Researcher: The target is a TipAS antibiotic-recognition domain-containing protein from Acidobacteriota: MQNNMDWTQKYYSEEVRQKLEERRTVSPDVVEKGQRDWASLIREVEEAVAAGIDPGSEKAQALAARWSELIKAFTGGDAEIQAGLNKLYADQTNWPTTFPKPYSDEVGNFICTAMGTREKK

The starting design is an 87-residue minibinder: SEMREKLLRFIRRKIKIYTDLLEKMSPDDPDYETAKNYRITLEELLEMVEEDDSPSVMVEVMFILYFLFPGLDYFEEKVKEKLRAQQ

Predicted structure:
Amino acid sequence: MQNNMDWTQKYYSEEVRQKLEERRTVSPDVVEKGQRDWASLIREVEEAVAAGIDPGSEKAQALAARWSELIKAFTGGDAEIQAGLNKLYADQTNWPTTFPKPYSDEVGNFICTAMGTREKK
Amino acid sequence: SEMREKLLRFIRRKIKIYTDLLEKMSPDDPDYETAKNYRITLEELLEMVEEDDSPSVMVEVMFILYFLFPGLDYFEEKVKEKLRAQQ
């Protein structure tokens, strides 16, 4: 069995691949800046979780908005690409067990809850 | 291409960072296996780009780095903070 990244391809269709190639906003510079922005945001969400911040609060809503903006920086807001990402993250229990988690379950749950509250408002 | 060379440099730099971290970490550190898995995954991504110079592969690798590895710099920072505190 190959140990490469083949398992990701069920979340990354040929149509999504072509859309990303056409966007021209996808570049190594975007990835590098994204790493810094993700690191900053993940740390702030961890702090909010530790402080018991309500996911419906104004602070939590601002964090959720920043999370959405980071996703949009790569996807351009394309609904099909974002649906594939939602499927990928919802399916984390089927990721290879050796693949490192990007952040704690508490961080992920906080953001999902905050985004659900955002949509109701 | 310039984009390909930038991507290779990014991945190689991260592999070096994680190699250096693993040299300083105790194998008993609860984060050791995670750091090792980060480096292994980065090495697989490097191989993908080195073996195929198509735009399709580069976009796929960037997608993985951005959405599956958003914690790459975050984890590095956390480990570095822990190692400093042990001095």
């Amino acid at each position: 069995m190959q140990n490469n990244m083949d398992w990701t391809q069920k979340y990354y269709s040929e149509e999504v691949r072509q859309k990303l190639e056409e966007r021209r906003t996808v570049s190594p510079d975007v990835v590098e800046k994204g790493q810094r922005d993700w690191a900053s945001l993940i740390r702030e969400v961890e702090e909010a979780v530790a402080a018991g911040i309500d996911p419906g609060s104004e602070k939590a809503q601002a964090l959720a908005a920043r999370w959405s903006e980071l996703i949009k920086a790569f996807t351009g807001g394309d609904a099909e690409i974002q649906a594939g990402l939602n499927k990928l993250y919802a399916d984390q229990t089927n990721w290879p067990t050796t693949f490192p988690k990007p952040y704690s379950d508490e961080v992920g749950n906080f953001i999902c809850t905050a985004m659900g509250t955002r949509e109701k408002k | 291409s310039e984009m390909r060379e930038k991507l290779l440099r990014f991945i190689r730099r991260k592999i070096k960072i994680y190699t250096d971290l693993l040299e300083k970490m105790s194998p008993d550190d609860p984060d050791y296996e995670t750091a090792k898995n980060y480096r292994i995954t980065l090495e697989e991504l490097l191989e993908m780009v080195e073996e195929d110079d198509s735009p399709s592969v580069m976009v796929e690798v960037m997608f993985i780095l951005y959405f599956l590895f958003p914690g790459l710099d975050y984890f590095e920072e956390k480990v570095k903070e822990k190692l400093r505190a042990q001095q």

How does it sit?

Modeller: Binder helix 3 lies against target Trp38, Phe74 and Leu85. Helix 1 meets target Pro28, helix 2 reaches target Met5 and Pro100, and helix 4 faces target Arg43. Every structure and outcome here is computed, not measured.

Researcher: Binder Met62 touches target Pro28, Asp73 touches target Gln35, and Tyr74 hydrogen-bonds to target Glu46. What happens to predicted binding with Met62→Val, Asp73→Glu and Tyr74→Phe?

Modeller: It weakens, so the start remains the running best. Glu73 reaches further, but Val62 loses target Pro28 and Phe74 loses the hydrogen bond. Valine may be too short.

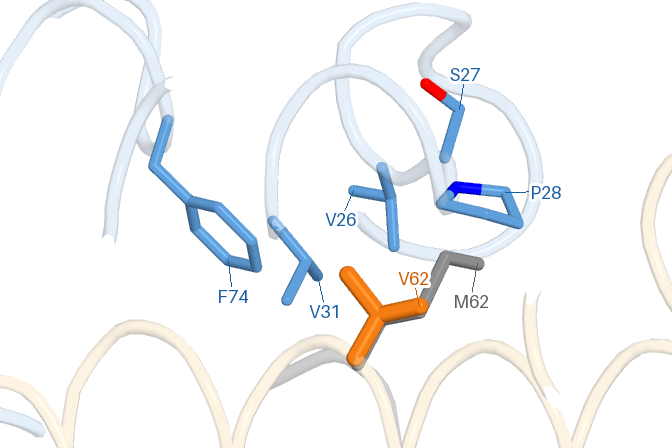
Met62→Val near target Pro28 and Val31, with the old side chain gray, the new orange and target residues blue. Only one of the repeated predictions is pictured each time, with dashes for its possible hydrogen bonds; the text goes by what most predictions agree on, which may be fewer bonds.

Researcher: Binder Leu7 grazes target Pro28, Phe63 contacts target Tyr12 and Phe74, and Leu65 meets target Val31. Do Leu7→Arg, Phe63→Arg and Leu65→Gln do anything?

Modeller: Yes, they greatly weaken predicted binding. Arg63 loses most of its hydrophobic partners and approaches target Arg17, which probably repels it.

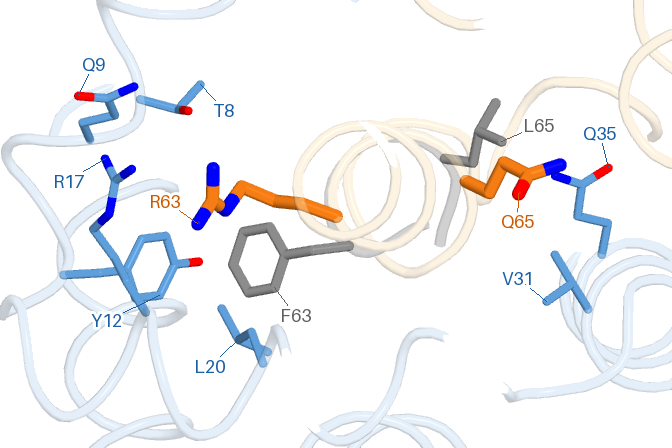
Phe63→Arg and Leu65→Gln near target Tyr12, Arg17 and Val31.

Researcher: Binder Leu7 and Glu44 only brush target Pro28 and Asn4, respectively. Would Leu7→Pro with Glu44→Val loosen the modelled grip?

Modeller: No, it stays about the same, and neither is kept. Val44 settles against target Asn3 and Asn4, apparently adding little.

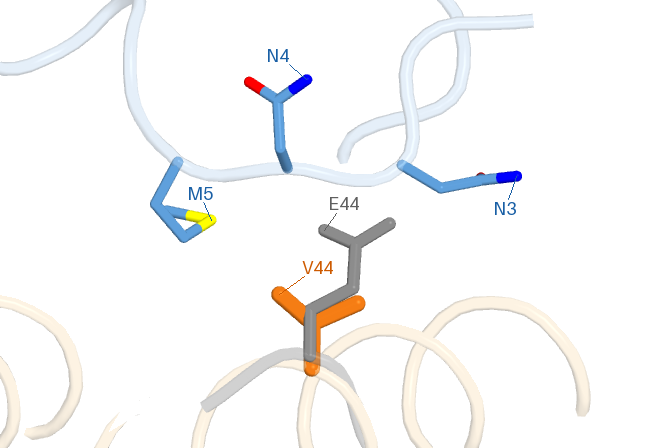
Glu44→Val near target Asn3, Asn4 and Met5.

Researcher: Binder Met3 touches target Pro28, Phe10 target Val31, and Phe67 target Ile71, Phe74 and Leu85. Met3→Lys, Phe10→Met and Phe67→Asn: gain, loss or wash?

Modeller: A predicted gain, and all three enter the running best. Lys3 and Met10 keep their partners, while Asn67 retains only target Leu85 and a backbone hydrogen bond to target Tyr89. Helix 2 gains contacts with target Met5, so the binder may seat better, but no single change can take credit.

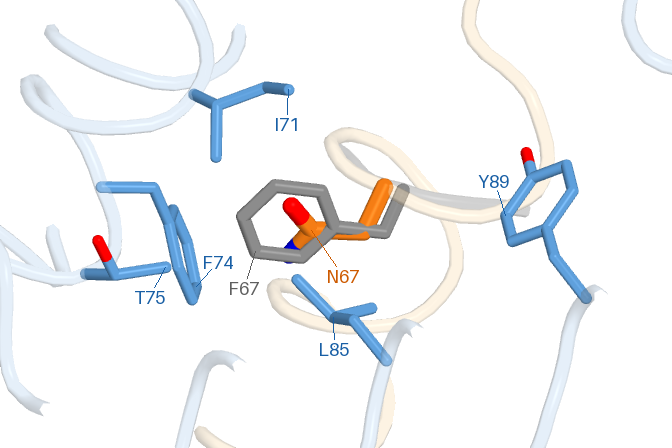
Phe67→Asn near target Phe74, Leu85 and Tyr89.

Researcher: Binder Ile64 touches target Met5 and Phe99, and Glu77 forms a salt bridge with target Arg43. Is predicted binding lower or higher after Ile64→Leu and Glu77→Val?

Modeller: Much lower. Leu64 trades target Phe99 for Thr8, and the bridge disappears. Leucine's different branching may fit poorly, and valine generally suits helices less well.

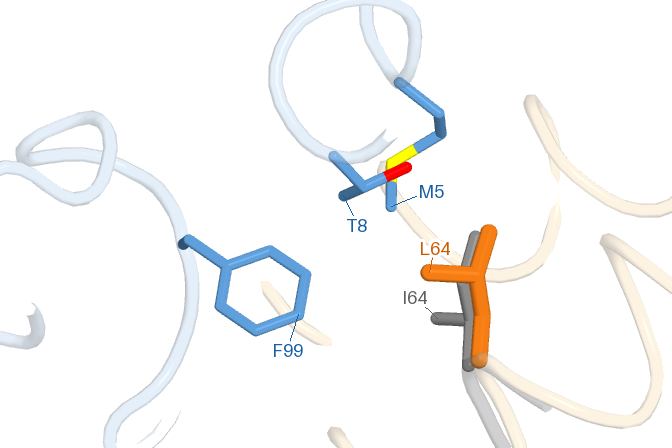
Ile64→Leu near target Met5, Thr8 and Phe99.

Researcher: Binder Glu47 skims target Met1, and Glu81 pairs with target Arg43. What happens with Glu47→Trp and Glu81→Ile?

Modeller: Predicted binding is roughly unchanged, so neither stays. Trp47 rests on target Met1 and Ile81 loses the bridge; these effects may be small or may cancel.

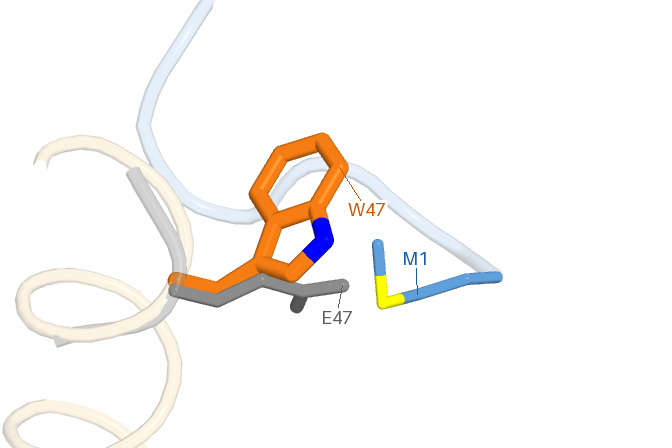
Glu47→Trp beside target Met1.

Researcher: Binder Glu60 grazes target Tyr12, and Ile64 meets target Met5 and Phe99. Do Glu60→Gln and Ile64→Leu do anything?

Modeller: Yes, they weaken modelled binding. Gln60 gains contact with target Tyr12, but Leu64 again gives up target Phe99, suggesting isoleucine's shape fits better.

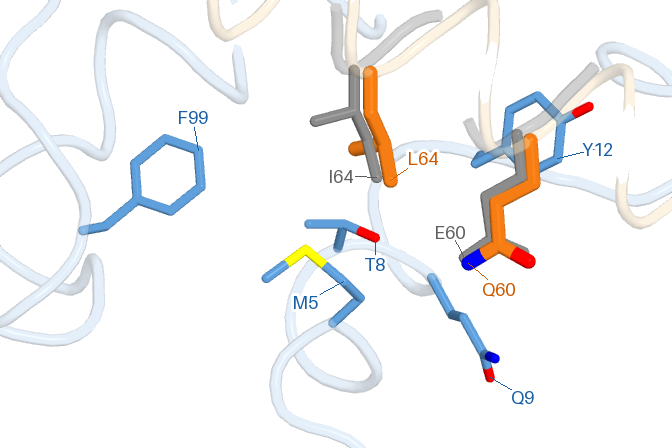
Glu60→Gln and Ile64→Leu near target Met5, Tyr12 and Phe99.

Researcher: Binder Thr34 has no steady partner, and Asp73 touches target Gln35. Would Thr34→Lys with Asp73→Glu loosen the predicted grip?

Modeller: No, it tightens, and both join the running best. Lys34 reaches target Pro100 and hydrogen-bonds to the backbone of target Lys101. Glu73 extends to target Arg36 and Ala39. Longer side chains plausibly span the gaps, though their contributions cannot be separated.

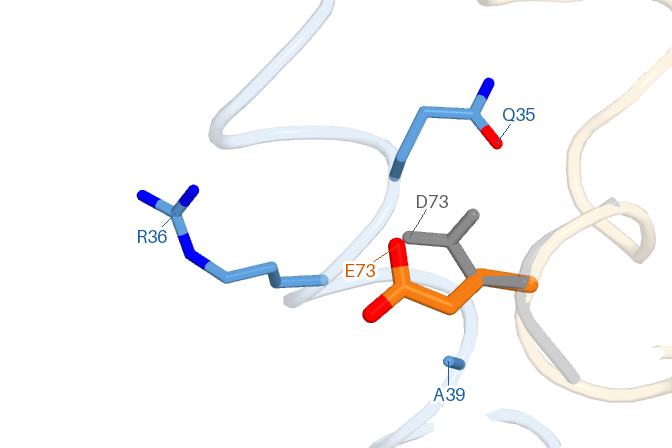
Asp73→Glu near target Gln35, Arg36 and Ala39.

Researcher: Binder Glu47 brushes target Met1, and Phe63 sits among target Tyr12, Phe74, Leu85 and Leu88. Glu47→Ile and Phe63→Val: gain, loss or wash?

Modeller: A large predicted loss. Ile47 has no steady partner, and Val63 misses both leucines, probably leaving the hydrophobic pocket underfilled.

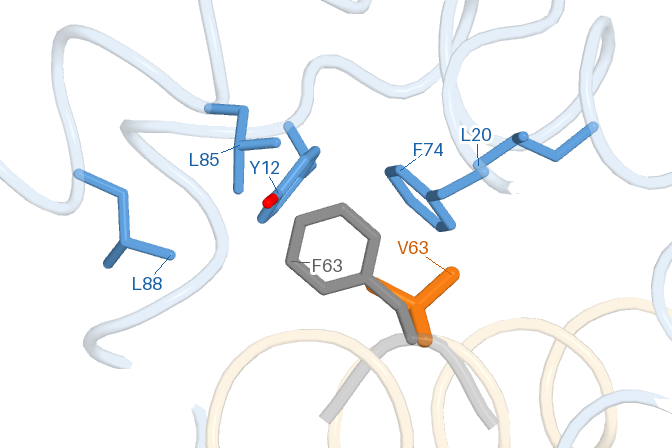
Phe63→Val near target Phe74, Leu85 and Leu88.

Researcher: Binder Glu60 skims target Tyr12, Leu65 touches target Val31, and Pro70 meets target Trp38. Is predicted binding lower or higher after Glu60→Phe, Leu65→Phe and Pro70→Tyr?

Modeller: Far lower, although Tyr70 adds target Ile42, Trp67 and Tyr89. The new contacts don't explain it; crowding or losing proline's loop rigidity might.

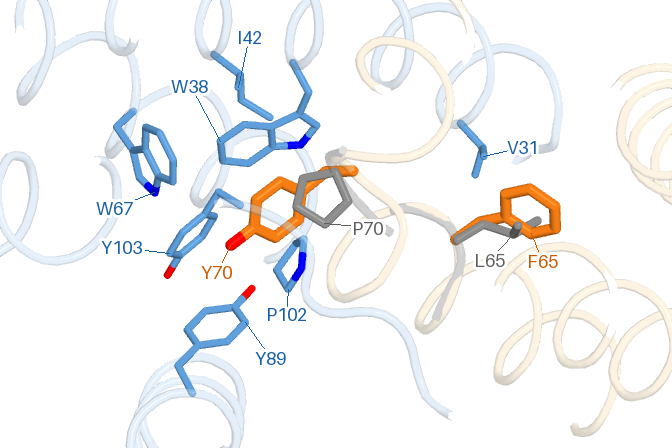
Pro70→Tyr and Leu65→Phe near target Val31, Trp38 and Tyr89.

Researcher: Binder Asn67 touches target Leu85, while Tyr74 and Glu81 both meet target Arg43. What happens with Asn67→Ser, Tyr74→Phe and Glu81→Met?

Modeller: Predicted binding gets much weaker. Phe74 keeps its partners, Met81 loses the salt bridge, and Ser67 loses target Leu85. Since losing that bridge is tolerated in another design, serine's short reach is the likelier cause.

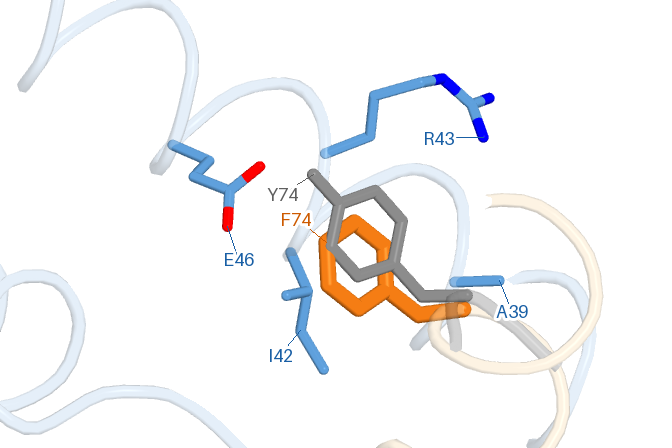
Tyr74→Phe near target Ile42, Arg43 and Glu46.

Researcher: Binder Glu77 and Glu81 both bridge to target Arg43. Do Glu77→Arg and Glu81→Asp do anything?

Modeller: Not really; the prediction is neutral and neither is kept. Both bridges vanish, so they seem dispensable, though a regained bridge between binder Arg13 and target Glu32 may compensate.

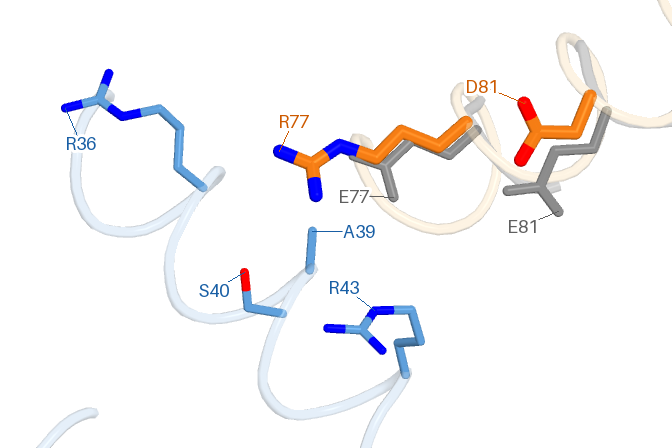
Glu77→Arg and Glu81→Asp near target Arg36 and Arg43.

Researcher: Binder Leu72 and Glu73 both touch target Gln35. Would Leu72→Tyr with Glu73→Gln loosen the modelled grip?

Modeller: Yes, greatly. Tyr72 keeps that contact, Gln73 loses it, and binder Lys34 leaves target Pro100 and Lys101. Added bulk, or lost negative charge beside target Arg36, could be responsible.

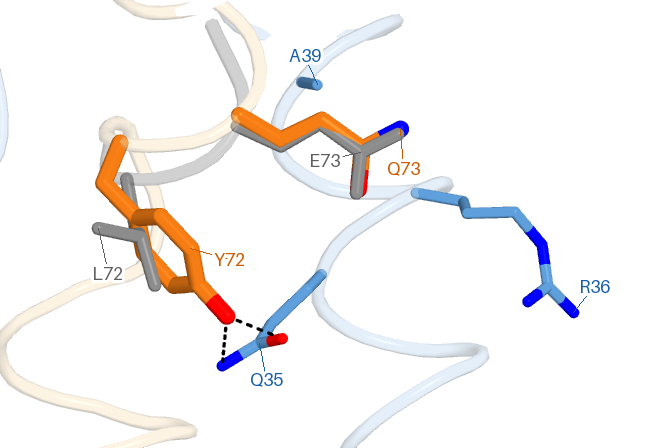
Glu73→Gln and Leu72→Tyr near target Gln35 and Arg36.

Researcher: Binder Met62 lies against target Pro28 and Val31, and Leu68 against target Tyr89, Trp95 and Phe99. Met62→Tyr and Leu68→Met: gain, loss or wash?

Modeller: A large predicted loss. Tyr62 keeps the same partners, while Met68 trades target Tyr89 and Trp95 for Trp7 and Thr8. Leucine may fill that aromatic pocket better, though tyrosine's bulk could also hurt.

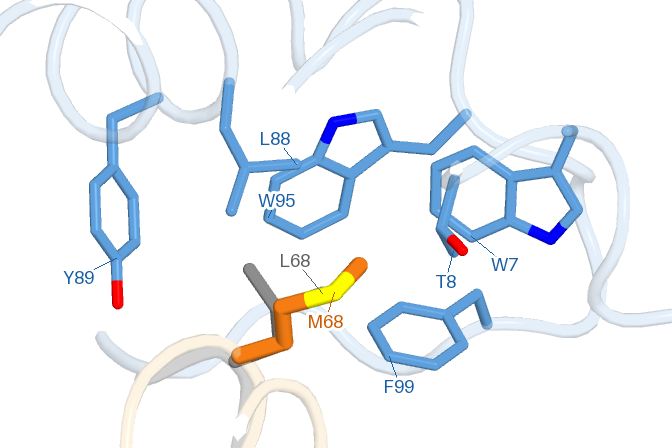
Leu68→Met near target Trp7, Tyr89 and Trp95.

Researcher: Binder Lys6 pairs with target Asp29 and Glu32, and Glu73 touches target Arg36. Binder Tyr66 contacts target Trp38 and hydrogen-bonds to target Leu70's backbone. Is predicted binding lower or higher after Lys6→Tyr, Tyr66→Phe and Glu73→Lys?

Modeller: Far lower. All those interactions disappear, and Phe66 instead meets target Ile71 and Leu85. Losing both the anchoring hydroxyl and complementary charges probably matters.

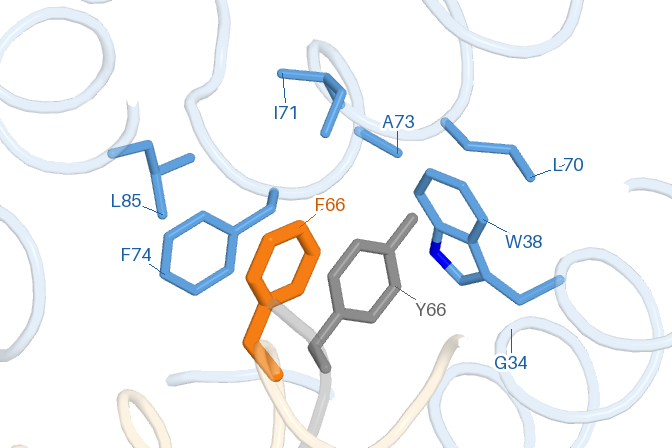
Tyr66→Phe near target Trp38, Leu70 and Leu85.

Researcher: Binder Leu68 sits among target Leu88, Tyr89, Trp95 and Phe99, and Glu77 bridges to target Arg43. What happens with Leu68→Ala and Glu77→Gln?

Modeller: Predicted binding gets weaker. Gln77 holds target Arg43 through a hydrogen bond, but Ala68 reaches only target Phe99, likely leaving a cavity.

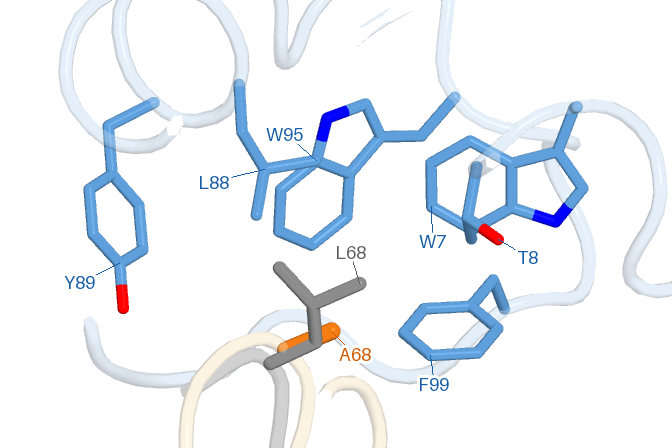
Leu68→Ala near target Leu88, Trp95 and Phe99.

Researcher: Binder Lys3 touches target Pro28, Glu73 target Arg36, and Tyr74 target Ile42 and Glu46. Do Lys3→Arg, Glu73→Leu and Tyr74→Glu do anything?

Modeller: Yes, they sharply weaken predicted binding, and the binder shifts position. Leu73 loses target Arg36, Arg3 approaches target Arg24, and Glu74 sits near target Glu46. Like charges probably repel at both ends.

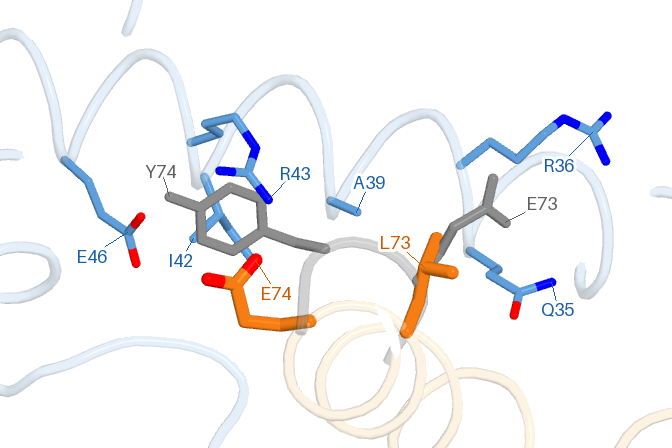
Tyr74→Glu and Glu73→Leu near target Arg36 and Glu46.

Researcher: Binder Lys34 touches target Pro100, Met48 target Met5, and Tyr74 target Ala39, Ile42, Arg43 and Glu46. Would Lys34→Gln, Met48→Thr and Tyr74→Ser loosen the predicted grip?

Modeller: No, it stays about the same, and the running best stands. Thr48 loses target Met5, Ser74 retains target Ala39 and Ile42, and Gln34 preserves lysine's contacts. Reach may matter more than charge at binder position 34, and the ring at 74 seems optional.

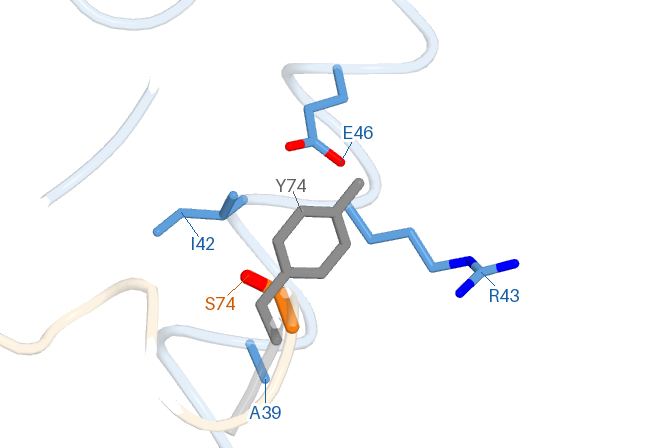
Tyr74→Ser near target Ala39, Ile42 and Glu46.

Researcher: Binder Val59 touches target Leu20, Leu65 meets target Val31, and Tyr66 bonds to target Leu70's backbone. Val59→Leu, Leu65→Phe and Tyr66→Phe: gain, loss or wash?

Modeller: A predicted loss. Leu59 adds target Tyr12 and Arg17, and Phe65 keeps its partners, but Phe66 cannot make that hydrogen bond. This again suggests the hydroxyl matters, without isolating it.

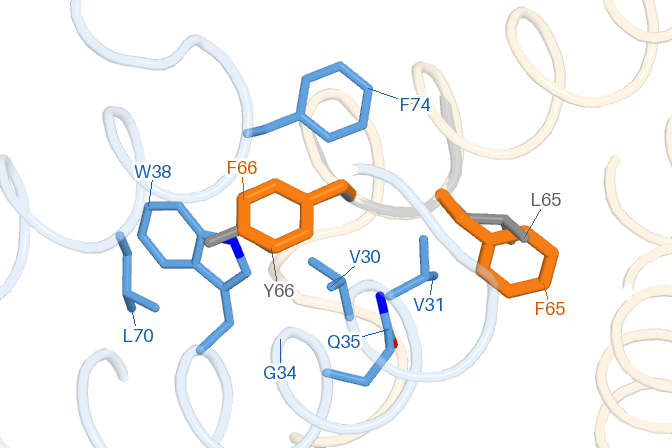
Tyr66→Phe and Leu65→Phe near target Val31, Trp38 and Leu70.

Researcher: Which design is best overall?

Modeller: The one carrying Met3→Lys, Phe10→Met, Thr34→Lys, Phe67→Asn and Asp73→Glu. It is predicted to bind better than the start, with a confidently modelled interface: SEKREKLLRMIRRKIKIYTDLLEKMSPDDPDYEKAKNYRITLEELLEMVEEDDSPSVMVEVMFILYNLFPGLEYFEEKVKEKLRAQQ

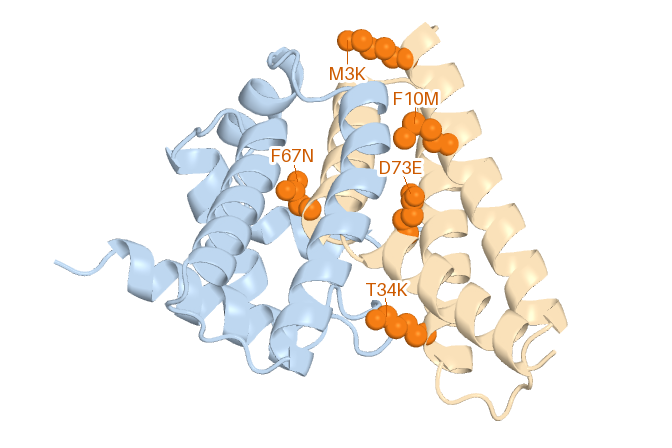
The final complex, with the target pale blue, the binder pale orange and side chains differing from the start as orange spheres.

Researcher: What does this target want from a binder?

Modeller: The changes come in groups, so each preference is an inference. The predictions favor a closely fitted helix 3: flexible Met62, aromatic Phe63, branched Ile64 and Leu68 against hydrophobic patches, and Tyr66 with its hydroxyl on the target backbone. Polar Asn67 fits alongside them.

Around that core, they favor binder Lys6 near target Asp29 and Glu32, a long hydrogen-bond donor at binder position 34, and binder Glu73 beside target Arg36. Binder positions 74, 77 and 81 tolerate some substitutions.

They disfavor shrinking binder Phe63 or Leu68, adding aromatic bulk at binder positions 62, 65, 70 or 72, and placing like charges beside target Arg17, Arg24 or Glu46.